Student: The target is an inhibitor I9 domain-containing protein from Verticillium: MRFTALFSVAAAVASTLVSAEKYIIFLKKGASIDEYVAKITAVAPAEVTARFDFFNGLAVETEEHTRDSLAAFPEVESVEVDQIITIGDCNTGPC

The starting nanobody, numbered sequentially, is: QVQLVQSGGGLVQAGGSLRLSCAASVRLSSLLMMGWYRQAPGKQRELVADITNAGRIKYADSGKGRFTISRDNAKNTVYLQMNRLKPEDTAVYYCHALDRARGYEQAWGQGTQVTVSS

Backbone model:
């Protein structure tokens, strides 16, 4: 009895081009920005683009983190997406 | 530079209400967030309420349940409705904005005095 194995269709995993998104992270009172940054960068790359000493928070640009992954730490009060399509805007018009 | 022009404020008896207004010189959608801070004599400026571009709102505990922040995008204006005012609410109130286009540059309104008499 002959078993004809059909080849698997190679699902073209569409490599989604992921643009960096900007996030604003609001930390709980007394939380250390530096400790938080160390935690998130240990998980995936993120660039700190601003520190807000007036309130306890920071701005981060990242391709790998999401709102949920940045918010997954107990010292986070909330996370906001700042600019959704920053790279696209520069690609389609003047910056 | 973003300009913030405040209106409202004044003297009111305890239990009364006031509405503060803050008009921005730019569309609110071009700002990361706007908010209200207050400073009593001899104290540091403290958050009262803020609202982000996405519409998320945060209140400080001192005004929660009594104060309401809102915005009118068509008028480029943010409001603070303050109800059931207490003498402890006496302070200078400042409108605040973060401009995302210029490295999160801060802008502040001129301040308005709110005085709550007992």

Tutor: All structures and binding effects here are computer predictions, not laboratory measurements.

Student: In the nanobody's CDR3, Arg100 forms a salt bridge and a backbone hydrogen bond with the target's Asp82, and touches its Gln83. Does Arg100→Leu impair binding?

Tutor: Yes, predicted binding is impaired, and the mutant has no reliable placement on the target. Leucine probably suits this polar spot poorly.

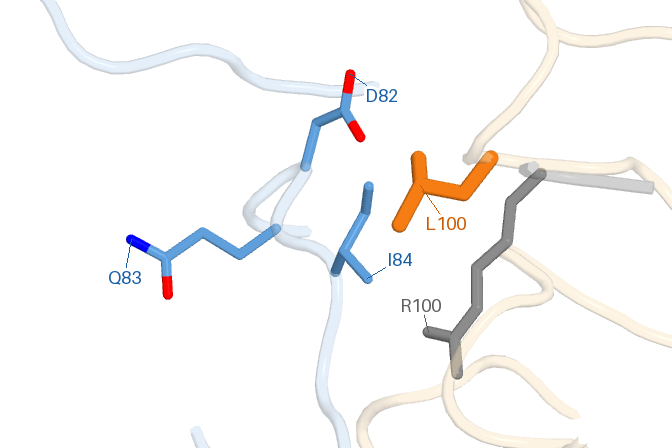
Arg100→Leu near target Asp82, Gln83 and Ile84, with the old side chain gray, the new one orange and target residues blue. The close-ups each come from a single predicted structure, whose polar contacts are dashed; the text counts only contacts that most of the models share.

Student: How would Arg100→Asp, at that same salt bridge, change engagement?

Tutor: Modelled engagement is about unchanged, so the parent stays. Aspartate lies against the target's Asp82 despite their matching charges. Polarity may matter more here than the salt bridge itself.

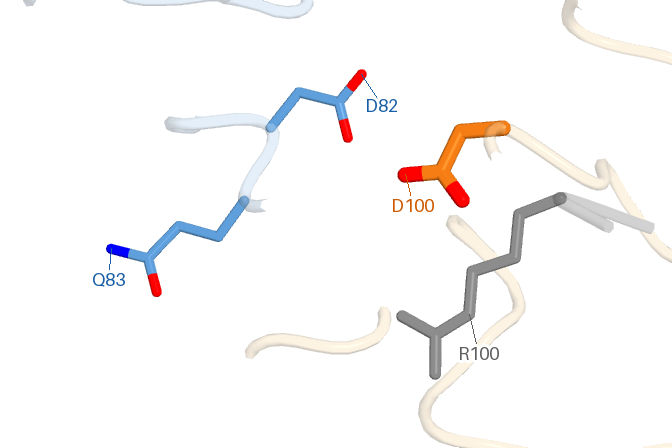
Arg100→Asp beside target Asp82 and Gln83.

Student: Asp99, also in CDR3, has no consistent target contact. With Asp99→Tyr, does binding go up, down or stay flat?

Tutor: Up, in the prediction, and this becomes the parent. Tyr99 rests against the target's Ile87, and the nanobody shifts, bringing its Arg100 near the target's Lys22. Covering a hydrophobic side chain with a ring plausibly outweighs that charge repulsion.

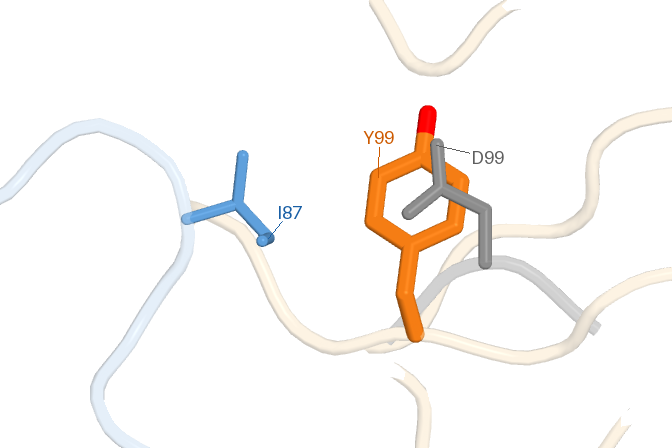
Asp99→Tyr beside target Ile87.

Student: CDR2's Arg56 now hydrogen-bonds to the target's Ser78 and pairs with its Glu80. Is the effect of Arg56→Pro on affinity positive, negative or null?

Tutor: The computed effect is negative, so arginine stays. Proline only grazes Glu80. It can supply neither charge nor a hydrogen-bond donor, and may also constrain the loop.

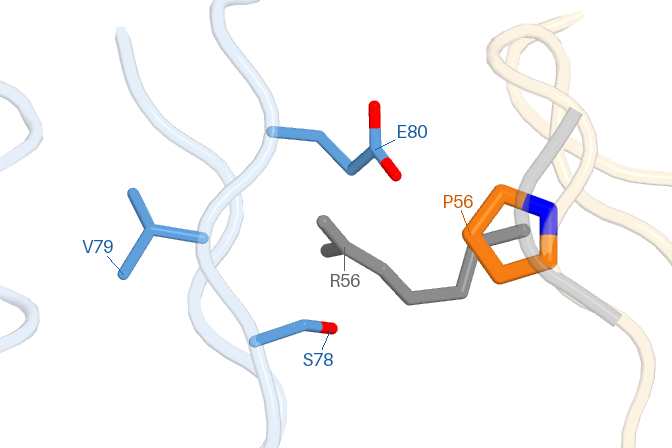
Arg56→Pro near target Ser78, Val79 and Glu80.

Student: Ala101 in CDR3 just brushes the target's Thr86 and Ile87. What does Ala101→Glu mean for binding?

Tutor: Enhanced binding is predicted, and the substitution is kept. Glu101 lies against Ile87, while CDR1's Val26 also reaches that isoleucine and Ser30 hydrogen-bonds to the target's Gly88 backbone. No new salt bridge appears, so the gain probably comes from a closer fit around this target loop.

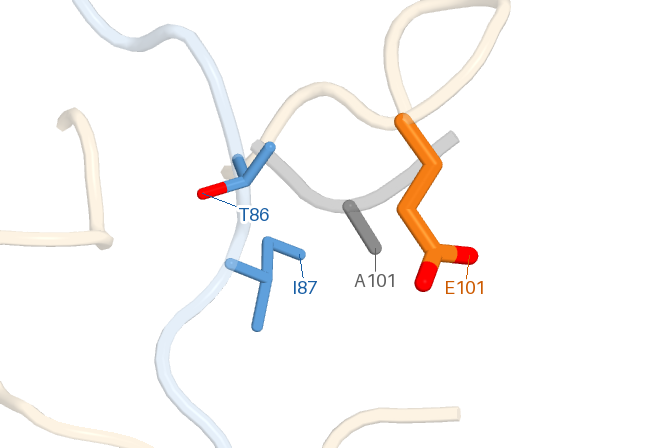
Ala101→Glu beside target Thr86 and Ile87.

Student: In CDR1, Ser30 holds the target's Ile87 and Gly88, and Leu32 sits against its Asp82 and Ile84. With Ser30→Glu and Leu32→Val together, would binding suffer?

Tutor: Yes, it is expected to suffer badly, and both are dropped. Glu30 finds no lasting contact, and Val32 touches the target's Ile24 instead. The nanobody's framework Tyr37 also loses its hydrogen bond to the target's Phe54 backbone. CDR1 seems to lose its fit, though neither substitution can be blamed individually.

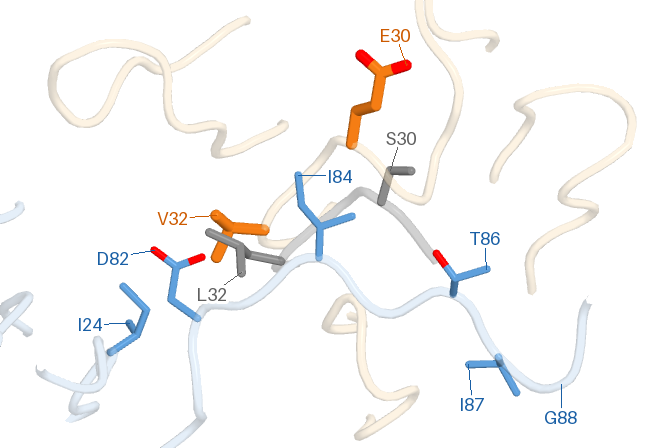
Ser30→Glu and Leu32→Val near target Ile24, Asp82, Ile84, Ile87 and Gly88.

Student: CDR1's Leu28 has no regular target contact, and CDR2's Asn53 skims the target's Glu80 and Ile84. Do Leu28→Ile and Asn53→Leu together impair binding?

Tutor: No, they improve predicted binding, and both enter the parent. Ile28 still has no steady partner, but Leu53 nestles against Ile84. The nanobody's Ala54 reaches Glu80, while its Lys58 loses a salt bridge to the target's Glu77. The hydrophobic pairing with Ile84 is an appealing explanation, but the two substitutions are not separated.

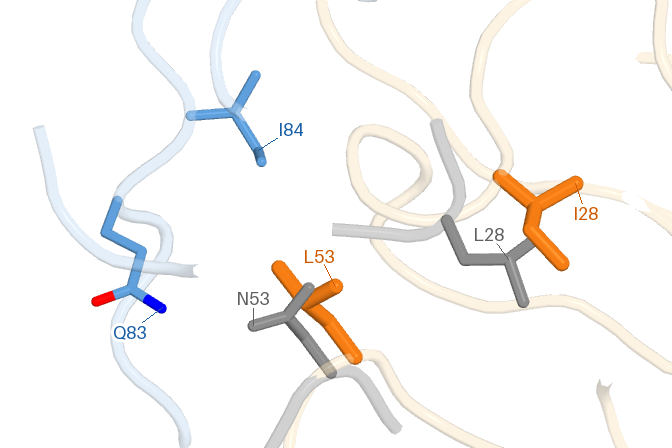
Asn53→Leu, made with Leu28→Ile, near target Gln83 and Ile84.

Student: Ser29 in CDR1 only grazes the target's Ile84. How would Ser29→Phe change engagement?

Tutor: It greatly weakens modelled engagement, so serine stays. The nanobody repositions, and Phe29 makes a backbone-to-backbone hydrogen bond with the target's Ile85, but the nanobody's Ser30 and Tyr99 both leave the target's Ile87. The ring may be too bulky for the parent's arrangement.

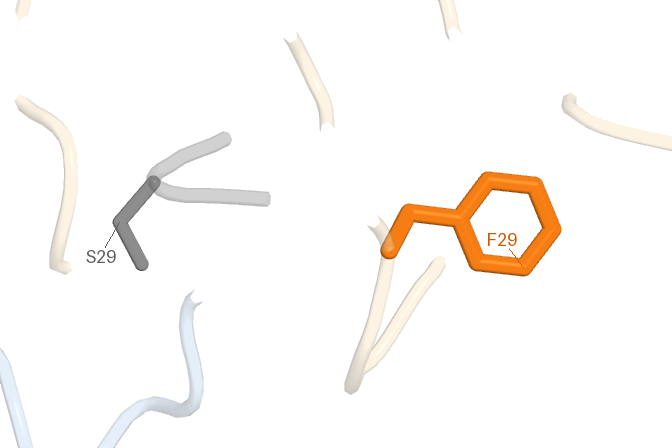
Ser29→Phe, with the parent laid onto the mutant's pose.

Student: Tyr99 rests on the target's Ile87. Up, down or flat for Tyr99→Phe?

Tutor: Sharply down, by prediction, so tyrosine stays. The pose moves, Phe99 has no stable contact, and the nanobody's Val26 and Ser30 also let go of Ile87. Only a hydroxyl is removed, and it has no evident hydrogen bond to the target, so the contacts don't explain why it matters so much.

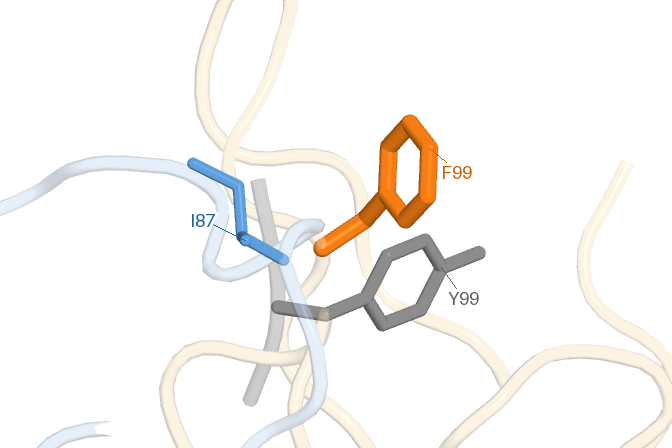
Tyr99→Phe near target Ile87.

Student: CDR2's Thr52 touches the target's Phe26 and Glu80, hydrogen-bonding to the latter. Is Thr52→Leu positive, negative or null for affinity?

Tutor: Negative, as computed, and it is not kept. Leucine touches both residues but cannot make the hydrogen bond, which is the likely cost. The nanobody's Ala54 also leaves Glu80, and its Lys58 regains the salt bridge to the target's Glu77 without making up the loss.

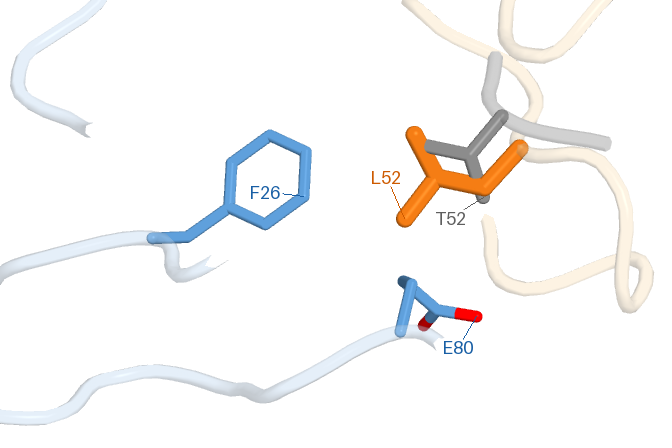
Thr52→Leu beside target Phe26 and Glu80.

Student: Ser30 contacts the target's Ile87 and Gly88, and Leu53 its Ile84. What is the consequence of combining Ser30→Ile with Leu53→Ile?

Tutor: Much reduced binding is predicted, so the parent stands. Ile53 still meets Ile84, and Ile30 touches the target's Ile87 and Cys95, but the Gly88 hydrogen bond is gone. The nanobody's Val26 and Glu101 also lose Ile87. Both mutants replacing Ser30 fare badly, suggesting its small polar side chain matters, although each carries another substitution.

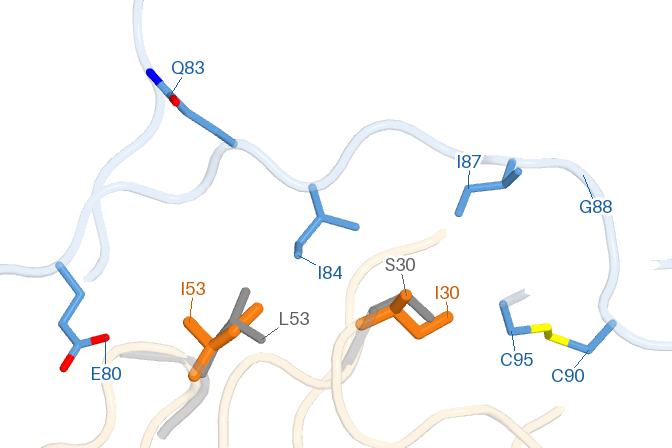
Ser30→Ile and Leu53→Ile near target Ile84, Ile87, Gly88 and Cys95.

Student: Back to Ser29 and its faint contact with the target's Ile84. Would binding suffer with Ser29→Leu?

Tutor: Yes, severely in the prediction, and it is discarded. Leu29 finds no steady partner and the pose shifts. The nanobody's Val26 and Ser30 lose the target's Ile87, while its Leu53 slides from the target's Ile84 to Ile85. As with phenylalanine, added bulk seems to displace the neighbours.

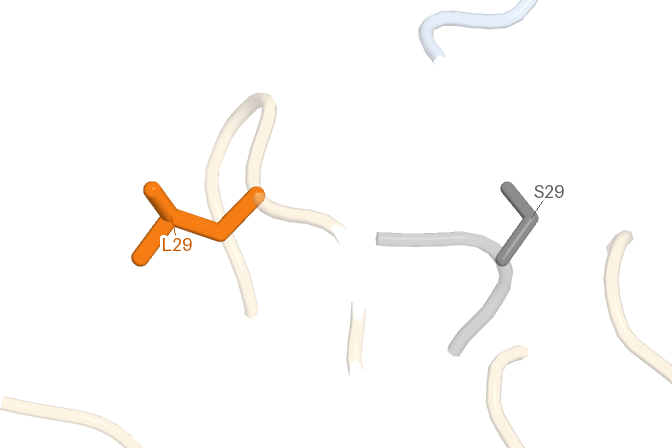
Ser29→Leu, with the parent laid onto the mutant's pose.

Student: Does Tyr99→Val, replacing the ring that lies on the target's Ile87, impair binding?

Tutor: Yes, predicted binding is heavily impaired, and Tyr99 remains. Valine has no lasting contact, though the nanobody's Arg100 now leans on the target's Ile84. Since phenylalanine also loses Ile87, hydrophobicity alone seems insufficient; tyrosine's full length or polar tip may be needed.

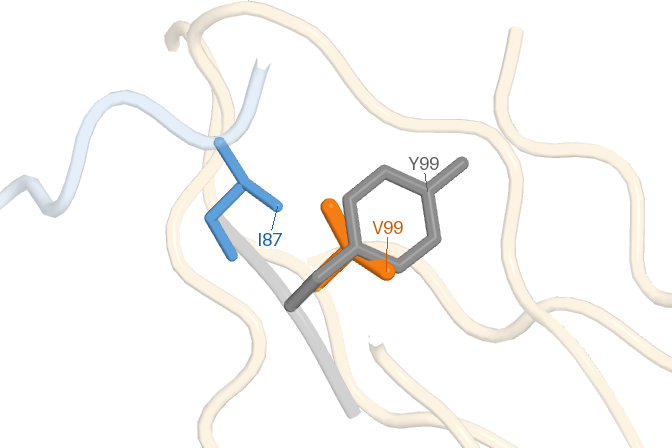
Tyr99→Val near target Ile87.

Student: CDR3's Tyr104 lies against the target's Ile24, Ala50, Phe52 and Ala59, and hydrogen-bonds to its Asp82. How would Tyr104→Asp change engagement?

Tutor: Modelled engagement weakens drastically, with no dependable pose, so tyrosine stays. Its ring suits that hydrophobic patch and its hydroxyl suits Asp82. Aspartate would presumably leave the patch uncovered and put a negative charge near another.

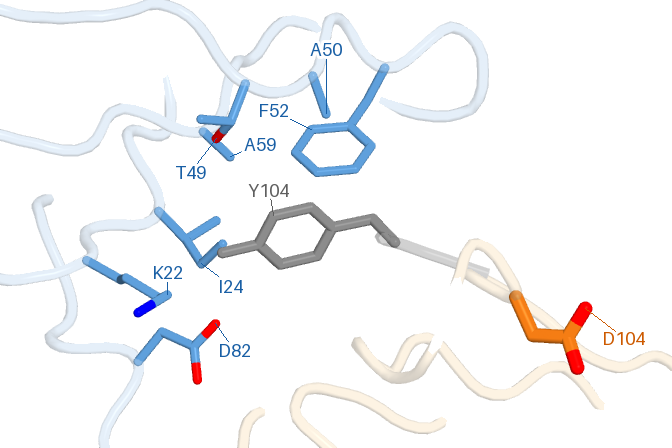
Tyr104→Asp laid onto the parent's pose, near target Ile24, Ala50, Phe52, Ala59 and Asp82.

Student: What about Ser29→Ile, where serine brushes the target's Ile84: up, down or flat?

Tutor: Far down, as predicted, and it is not adopted. Ile29 merely skims the target's Ile84 and Ile85. The pose shifts again, taking the nanobody's Ser30 off the target's Ile87 and its Leu53 off Ile84. Every larger hydrophobic residue tried here moves the nanobody, so serine may fit tightly or help shape CDR1.

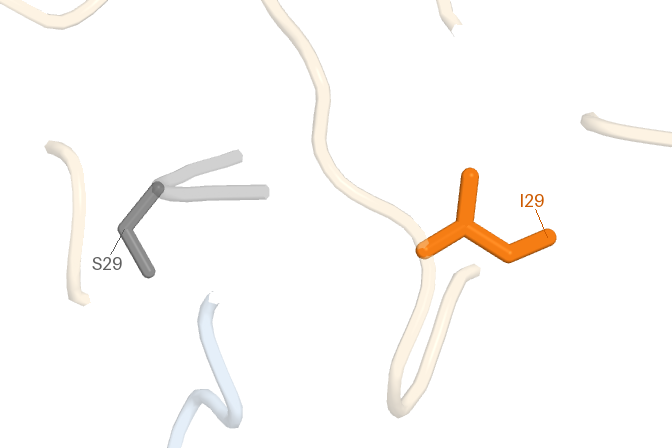
Ser29→Ile, with the parent laid onto the mutant's pose.

Student: CDR1's Met33 touches the target's Phe26, Phe54 and Phe55. Is Met33→Phe positive, negative or null for affinity?

Tutor: The expected effect is negative, so methionine stays. Phe33 keeps Phe26 and Phe55 but loses Phe54. A flexible chain probably fits among these rings better than another rigid ring does.

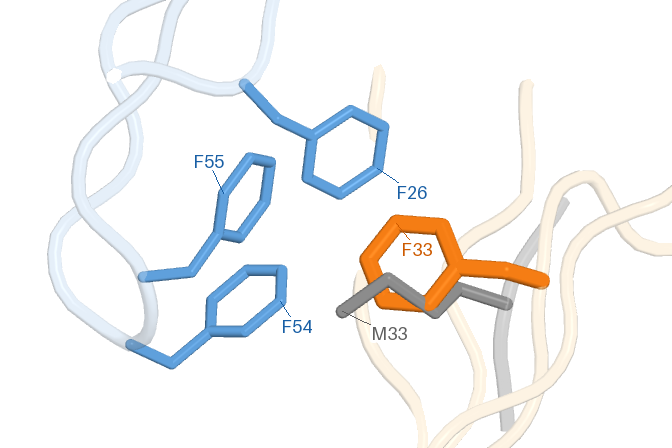
Met33→Phe among target Phe26, Phe54 and Phe55.

Student: Leu32 sits against the target's Asp82 and Ile84. What does Leu32→Phe do to binding?

Tutor: It reduces predicted binding, and leucine stays. Phe32 lies against the target's Ile24, Phe26 and Glu80 instead, and the nanobody's Leu53 loses Ile84. Valine here also leaves Ile84, in a double mutant, so leucine's shape may be what keeps that residue covered.

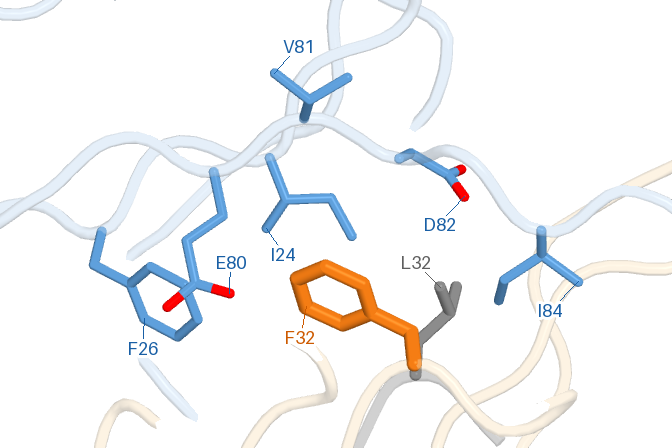
Leu32→Phe near target Ile24, Phe26, Glu80, Asp82 and Ile84.

Student: Which design comes out best, and what does this target want?

Tutor: The best carries Leu28→Ile, Asn53→Leu, Asp99→Tyr and Ala101→Glu, with a confidently modelled interface and far better predicted binding than the start: QVQLVQSGGGLVQAGGSLRLSCAASVRISSLLMMGWYRQAPGKQRELVADITLAGRIKYADSGKGRFTISRDNAKNTVYLQMNRLKPEDTAVYYCHALYRERGYEQAWGQGTQVTVSS

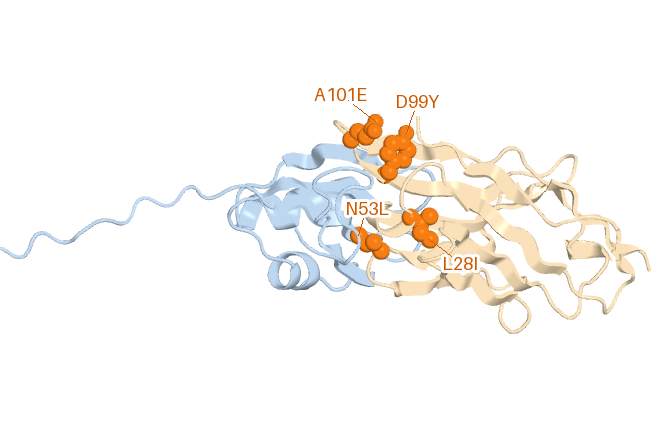
The final complex, with the target pale blue, the nanobody pale orange and side chains that differ from the start as orange spheres.

The predictions favor covering the hydrophobic face of the target's strands and nearby loops. The nanobody's Tyr104 fills the patch around the target's Ile24 and Phe52 while hydrogen-bonding to its Asp82, and flexible Met33 fits among the target's Phe26, Phe54 and Phe55.

They also favor enclosing the target's loop from Ile84 to Gly88. The nanobody's Leu32 and Leu53 cover Ile84, while its Tyr99, Glu101, Val26 and Ser30 surround Ile87, with Ser30 hydrogen-bonding to the Gly88 backbone. Along the polar edge, they favor hydrogen-bond donors: the nanobody's Thr52 for the target's Glu80, and its Arg56 for the target's Ser78. Nanobody position 100 seems to want polarity, accepting either charge.

In the nanobody, they argue against bulky hydrophobic residues at 29, phenylalanine at 32 or 33, leucine at 52 or 100, proline at 56, and giving up either Tyr99 or Tyr104. Ser30 is probably best left alone too. A new contact is seldom worth loosening the hold on the target's Ile84 and Ile87.